Shaping a nanobody against a GCN4 fusion protein

A surface of short strands and loops, with many small polar residues and only scattered hydrophobic ones, poses a chemical problem: each polar group that a binder covers gives up water and needs a new partner. Here that surface belongs to a fusion of general control protein GCN4 with a putative bacterial inner membrane protein. All structures and effects on binding are computed rather than measured, and reflect how a structure prediction rates each interface.

Target: MKQIEDKIEEILSKIYHIENEIARIKKLIYSLSQSVADRLGGGASVNSDGTVNAPLYEVGTGIYNNVGSALSALNTSMKQIEDKIEEILSKIYHIENEIARIKKLI

Starting nanobody: QVQLVESGGGLVQPGRSLRLSCAASGYTLGDYQTAWYRQAPGKQRELVASINPDGRTAYADSVKGRFTISRDNGKNTVYLQMNSLKPEDTAVYYCNVNAYNYWGQGTQVTVSS

A model of the two together, with the target as the first chain:
């Protein structure tokens, strides 16, 4: 009986030490998660268990919940703008030629 | 074990309504951000709507005014009310809980005359 009681006390002491270490680690995880949420912006937040809710980014008419997809959407929009500029320049060149032709008729 | 089950899809005519459900088990859905995504054939998956733990919502411009995301914490379920459906809304709809990166199998919505 006494040897079992002594072992139980030893186990309880180890449990208290482990619980304190777990509490310390949880605080570190929460602090790290808050730093991540702050750097992401876009309304990113930290849940009570230390997980991070996704940000919300608006690109054109779309919404995105990660940096990779938001950057990809921006890149696609930039390429579409470049293509549209080339199309517009081609149309301007055609219009200039038509104006020149009409001027010769006057 | 975390599970997400989508339901409520179907074939409907343009201008009609559907309500999608995302039932969660293995966690408390109201503690995390939940989002609805859709993927049409030959297109990338797109974010449609989201709801935060505090109840704030966000919508893609293509669905604003027609779709409403909501949550029933008592049933551990998130809904997507889809009104004034258009052929362009045809897709497989998925719910996602980004904190766990879990996805359901999806529910098909087809809008055709």
């Amino acid at each position: 009986m006494k040897q079992i009681e002594d072992k139980i006390e030893e186990i309880l002491s180890k449990i208290y030490h482990i619980e304190n270490e777990i509490a310390r680690i949880k605080k570190l995880i929460y602090s790290l998660s808050q730093s991540v949420a702050d750097r992401l912006g876009g309304g990113a937040s930290v849940n009570s268990d230390g997980t991070v809710n996704a940000p919300l980014y608006e690109v054109g008419t779309g919404i995105y919940n990660n940096v990779g997809s938001a950057l990809s959407a921006l890149n696609t929009s930039m390429k579409q703008i470049e293509d549209k500029i080339e199309e517009i320049l081609s149309k301007i060149y055609h219009i200039e030629n038509e104006i020149a032709r009409i001027k010769k008729l006057i | 074990q975390v599970q997400l089950v989508e339901s409520g899809g179907g074939l409907v005519q343009p201008g009609r309504s559907l309500r999608l459900s995302c039932a969660a088990s293995g966690y408390t859905l109201g503690d995390y951000q939940t989002a609805w995504y859709r993927q049409a054939p030959g297109k990338q998956r797109e974010l449609v709507a989201s709801i935060n733990p505090d109840g704030r919502t966000a919508y893609a411009d293509s669905v604003k005014g027609r779709f409403t995301i909501s949550r029933d914490n008592g049933k551990n379920t998130v809904y997507l009310q889809m009104n004034s459906l258009k052929p362009e809304d045809t897709a497989v709809y998925y719910c996602n809980v980004n904190a766990y990166n879990y996805w359901g199998q999806g529910t098909q919505v087809t809008v055709s005359s």

Numbering runs sequentially along each chain and follows no antibody scheme. Swaps are always in the nanobody, and each mutant is made from and compared with the template, the best design so far. The starting template has no reliable docked position.

The first mutant changes Y to M at position 32 in CDR1 and Y to E at position 59 in CDR2, and is predicted to weaken binding. Aromatic rings give way to a flexible thioether and an acid. Neither template nor mutant docks convincingly, so contacts cannot explain the decline.

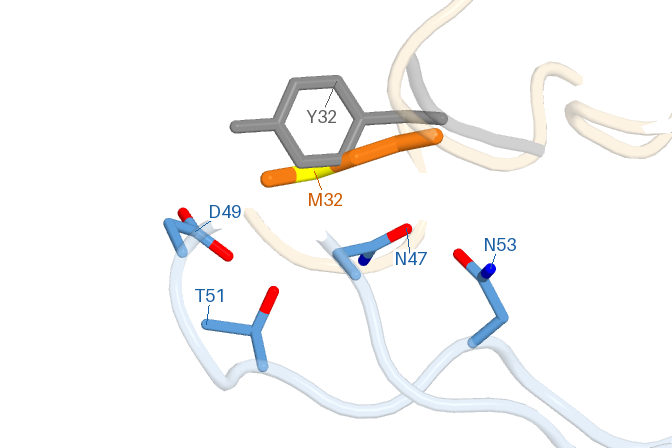
Y to M at position 32 is shown with target N47, D49, T51 and N53, with the old side chain gray, the new one orange and target residues blue. Here and below, any dashes link polar atoms that lie close in one sampled model; only those that persist from model to model count as bonds in the text.

With Y to M at position 32 and Q to M at position 33, the modelled interface deteriorates. CDR1 loses a hydroxyl and an amide, both able to form hydrogen bonds, but the placement is still too uncertain to show whether either matters.

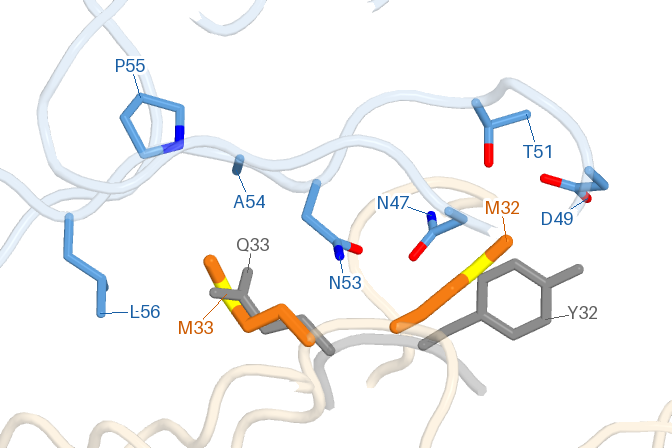
The methionine swaps at positions 32 and 33 are shown with target N47, D49, T51 and N53 to L56.

Pairing Y to Q at position 32 with Y to F at position 59 is predicted to weaken binding. The first swap stays polar but gives up the ring, and the second keeps the ring but drops the hydroxyl. No dependable pose emerges.

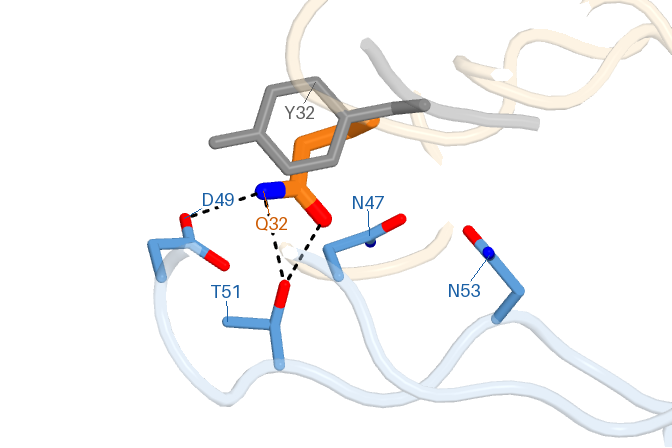
Y to Q at position 32 is shown with target N47, D49, T51 and N53.

Y to F at position 59, on its own, leaves predicted binding about the same, and the template stays. Docking remains unresolved, but the comparison suggests that the glutamine at 32 accounts for the previous decline.

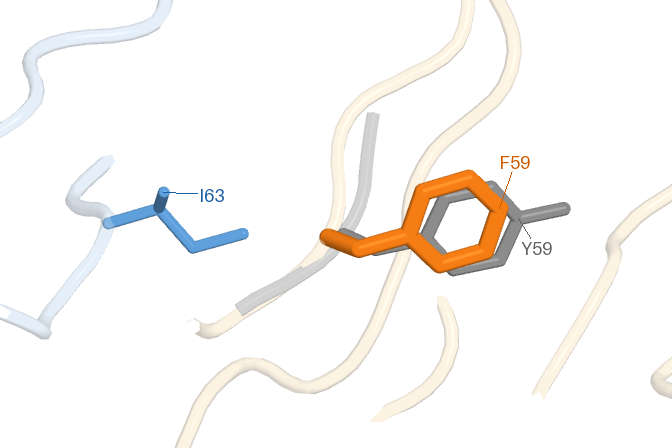
Y to F at position 59 is shown with target I63.

For Y to W at position 32, the modelled interface deteriorates. A larger aromatic side chain apparently does not substitute for tyrosine, though without a trustworthy pose the cause is unclear.

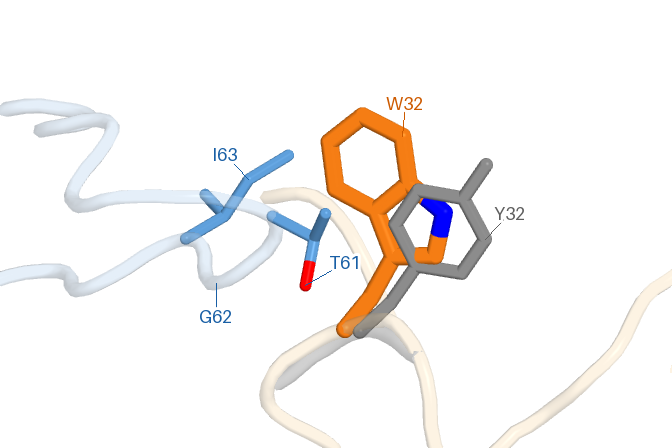
Y to W at position 32 is shown with target T61, G62 and I63, with the old binder laid onto the new pose.

Combining S to D at position 50 in CDR2 with N to S at position 98 in CDR3 is predicted to strengthen binding, and this mutant becomes the template. The nanobody now takes a defined position. Its S98 lies against target A54 and hydrogen bonds to that residue's backbone, while its D50 only grazes target L56. A small hydroxyl side chain plausibly suits a close approach to exposed backbone, although the swaps share the credit. In this pose, nanobody Y32 and Y100 both hydrogen bond to target D49.

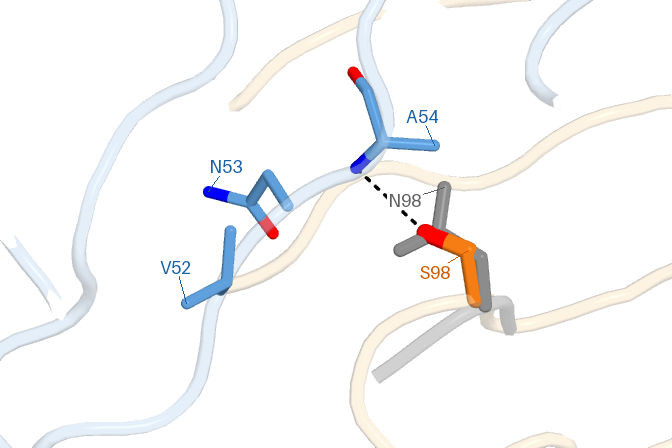
N to S at position 98 is shown with target V52, N53 and A54.

With Y to L at position 32 and S to D at position 98, the modelled interface deteriorates sharply. In the template, Y32 rests on target N47 and D49, and S98 bonds to the backbone of target A54. The mutant no longer docks reliably. Leucine cannot donate a hydrogen bond to an acid, and aspartate would bring charge close to the target's backbone, so either could be responsible.

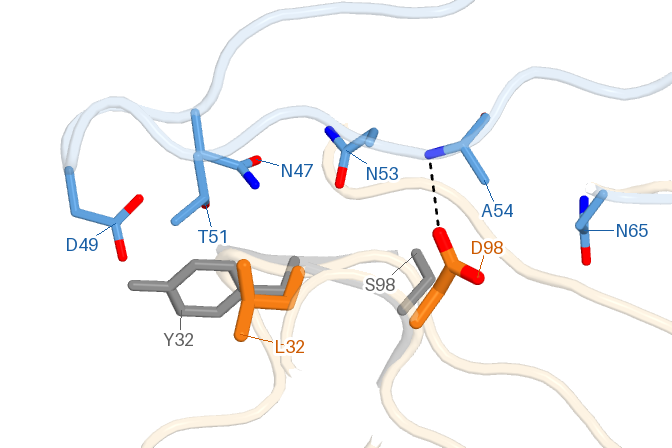
S to D at position 98 and Y to L at position 32 are shown with target N47, D49, T51, N53, A54 and N65.

Y to S at position 32, together with Y to G at position 100 in CDR3, is predicted to weaken binding greatly. Both tyrosines that bond to target D49 are gone, and so is the defined pose. Serine is probably too short to reach the acid, and glycine has no side chain to offer.

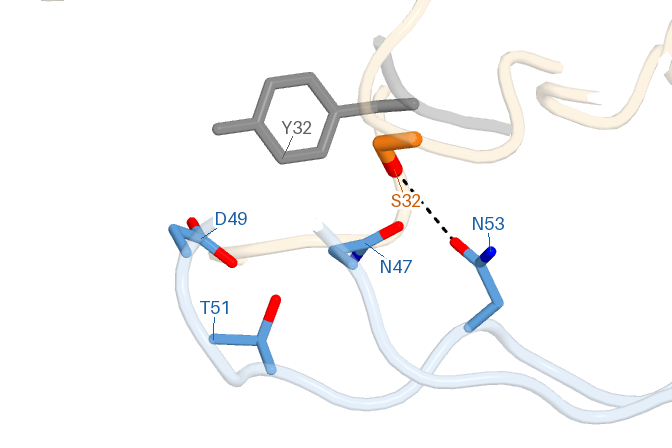
Y to S at position 32 is shown with target N47, D49, T51 and N53.

The mutant with T to V at position 34 in CDR1 and Y to H at position 100 is predicted to strengthen binding greatly, and it becomes the template. H100 keeps the hydrogen bond to target D49 and adds packing against target T51, perhaps because the shorter ring fits more closely. Position 34 has no lasting contact with the target as either threonine or valine, so any effect there is likely indirect. Nanobody Q33 leaves target A54 to hydrogen bond with target N65, and nanobody D50 settles onto target L56. The gain cannot be divided between the swaps.

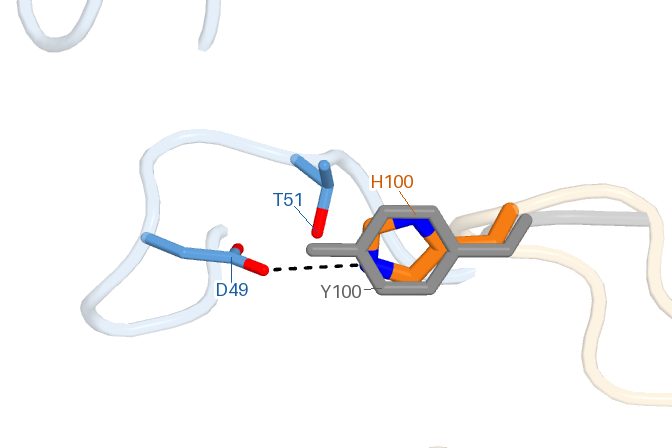
Y to H at position 100 is shown with target D49 and T51.

On this template, Y to W at position 32 makes the modelled interface deteriorate severely. Y32 packs against target N47 and D49 and hydrogen bonds to D49, whereas the tryptophan mutant has no settled pose. The indole is bulkier and holds its donor in a different place, which suggests that this spot depends on tyrosine's particular shape and reach.

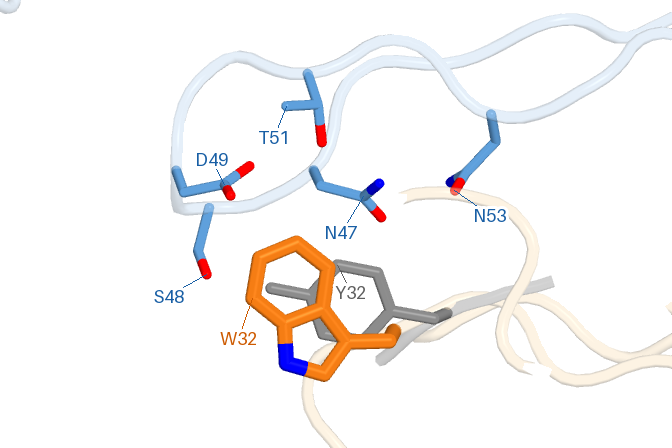
Y to W at position 32 is shown with target N47, S48, D49, T51 and N53.

A large loss in predicted binding follows D to M at position 50 with S to F at position 98. M50 covers target L56 as the aspartate does. F98 spreads across target V52, N53, A54 and N65 but cannot make serine's hydrogen bond to the A54 backbone, and nanobody Q33 returns from target N65 to A54. The broader contact may simply bury polar groups without giving them partners.

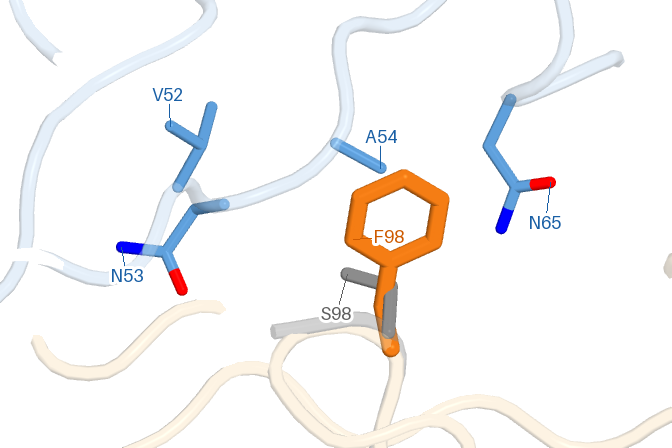
S to F at position 98 is shown with target V52, N53, A54 and N65.

Y to L at position 32 with D to R at position 50 is predicted to weaken binding. R50 keeps the packing on target L56 and adds hydrogen bonds to target N65 and the backbone of A54 and P55. However, L32 only brushes target N47 and loses tyrosine's hold on D49. Nanobody S98 loses its backbone bond, and Q33 trades its bonds with target N53 and N65 for contact with A54. The new bonds apparently do not cover these losses, and the arginine cannot be judged separately.

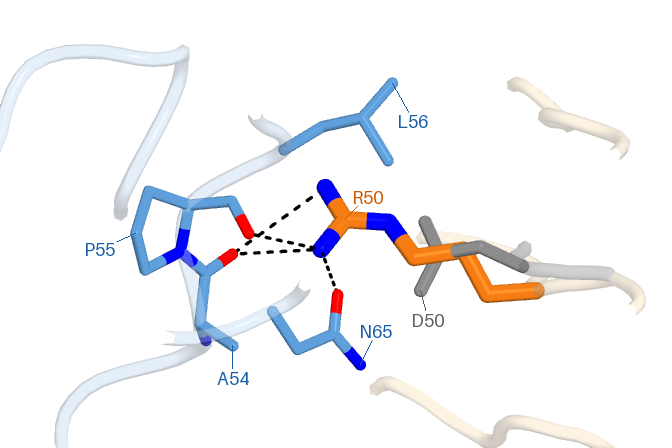
D to R at position 50 is shown with target A54, P55, L56 and N65.

When D to S at position 50 and S to N at position 98 restore the starting residues, the modelled interface deteriorates. N98 keeps both the packing and the backbone bond at target A54, but S50 loses steady contact with target L56. Nanobody Q33 again switches from target N65 to A54, while nanobody A60 gains contact with target I63. The contacts hint that position 50 matters here, though the swaps are not separated.

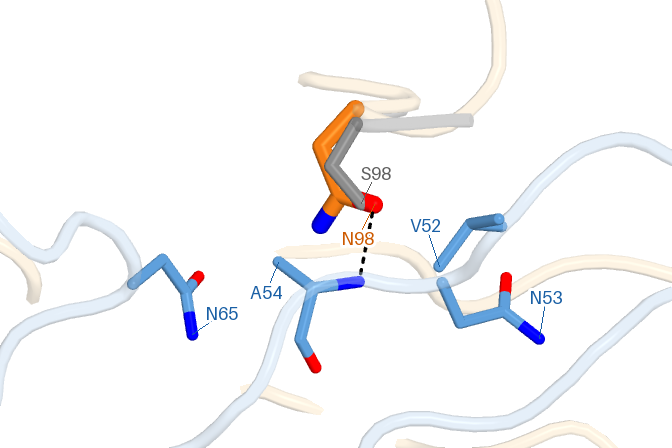
S to N at position 98 is shown with target V52, N53, A54 and N65.

D to S at position 50 with S to Q at position 98 is predicted to weaken binding markedly. S50 and Q33 behave much as in the previous mutant, but Q98 lies against target A54 and N65 without the backbone hydrogen bond. These two mutants differ only by a methylene at 98, so the steeper decline suggests that glutamine is too long to place its donor well.

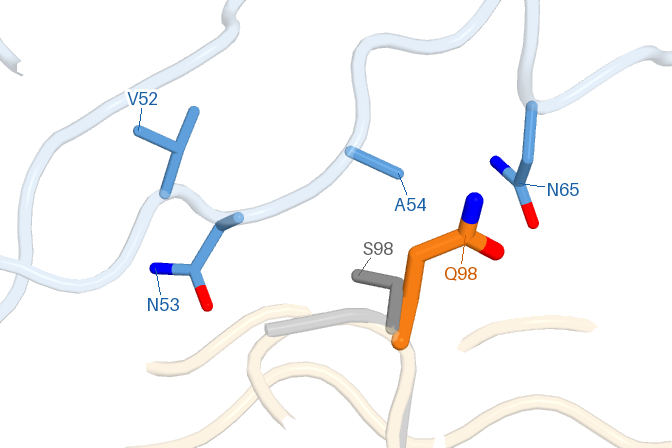
S to Q at position 98 is shown with target V52, N53, A54 and N65.

The modelled interface deteriorates heavily with D to Y at position 50 and A to I at position 58, both in CDR2. The template's D50 and A58 each pack against target L56, and the mutant has no credible pose. Enlarging both probably crowds the leucine, even though the new side chains are more hydrophobic.

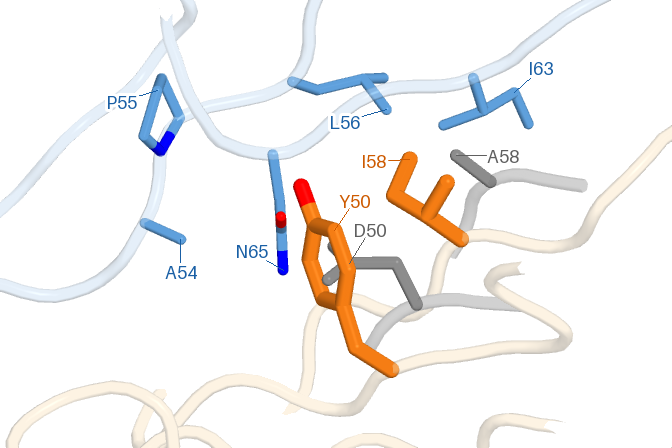
D to Y at position 50 and A to I at position 58 are shown with target A54, P55, L56, I63 and N65.

N to R at position 52 in CDR2 is predicted to strengthen binding, and the mutant becomes the template. The asparagine has no persistent contact with the target, while the arginine hydrogen bonds to the backbone of target A54. Nanobody D50 also gains a hydrogen bond to target N65. This gain belongs to a single swap, probably because a long side chain with donors at its tip spans a gap that asparagine cannot.

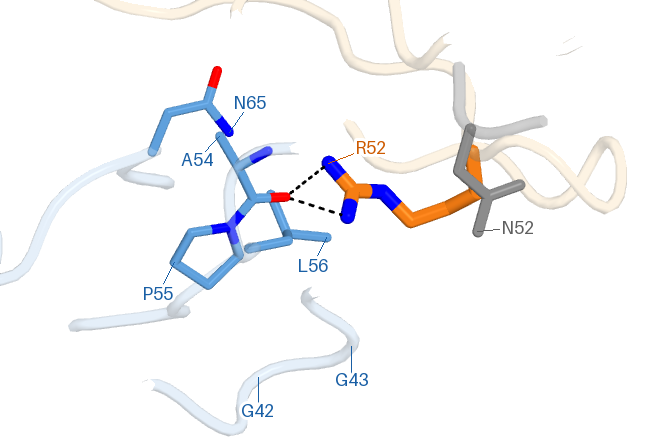
N to R at position 52 is shown with target G42, G43, A54, P55, L56 and N65.

With Y to K at position 59 and A to V at position 99 in CDR3, the modelled interface deteriorates. Position 59 only skims target I63 either way. A99 lightly touches target N47, T51, V52 and N53, whereas V99 presses on T51 and N53, and nanobody P53 gains contact with target N53. Meanwhile nanobody S98 loses its bond and packing at target A54, and framework Y37 loses its bond to target N65. The branched valine may push CDR3 out of place, but an effect of the lysine is not excluded.

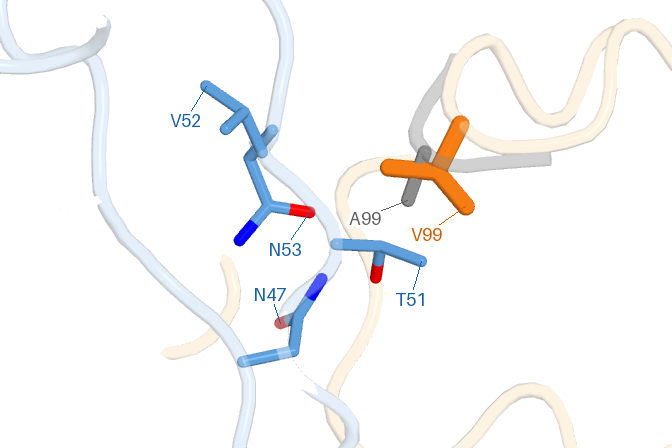
A to V at position 99 is shown with target N47, T51, V52 and N53.

The best design overall is the position 52 arginine mutant, which carries V34, D50, R52, S98 and H100. It is predicted to bind far more strongly than the starting nanobody, though its modelled interface is only moderately certain.

Final nanobody: QVQLVESGGGLVQPGRSLRLSCAASGYTLGDYQVAWYRQAPGKQRELVADIRPDGRTAYADSVKGRFTISRDNGKNTVYLQMNSLKPEDTAVYYCNVSAHNYWGQGTQVTVSS

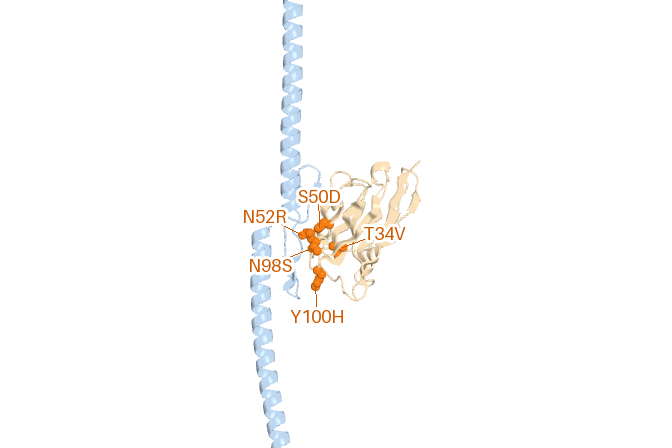
The whole final complex is shown with the target pale blue, the nanobody pale orange and the side chains that differ from the start as orange spheres.

Against this target, the predictions favor hydrogen bond donors of matching length. Target D49 is best served by nanobody Y32, which also covers target N47, and by a compact donor ring such as H100, which also covers target T51. The backbone of target A54 takes a short donor at position 98, serine in the best design, and a long arginine from position 52. Target N65 bonds with nanobody Q33, Y37 and D50, and the modestly sized D50 and A58 pack against target L56. Framework L47 lies over target I63, Y64 and N65, and framework D61 meets target T61, though no framework position is varied here.

The predictions disfavor replacing Y32, even with tryptophan, and lengthening position 98 to glutamine. With less certainty, because the swaps come in pairs, they also argue against phenylalanine or aspartate at 98, glycine at 100, branching at 99 and added bulk at both 50 and 58. Extra packing that comes at the expense of the bonds to target D49, A54 and N65 is expected to weaken binding.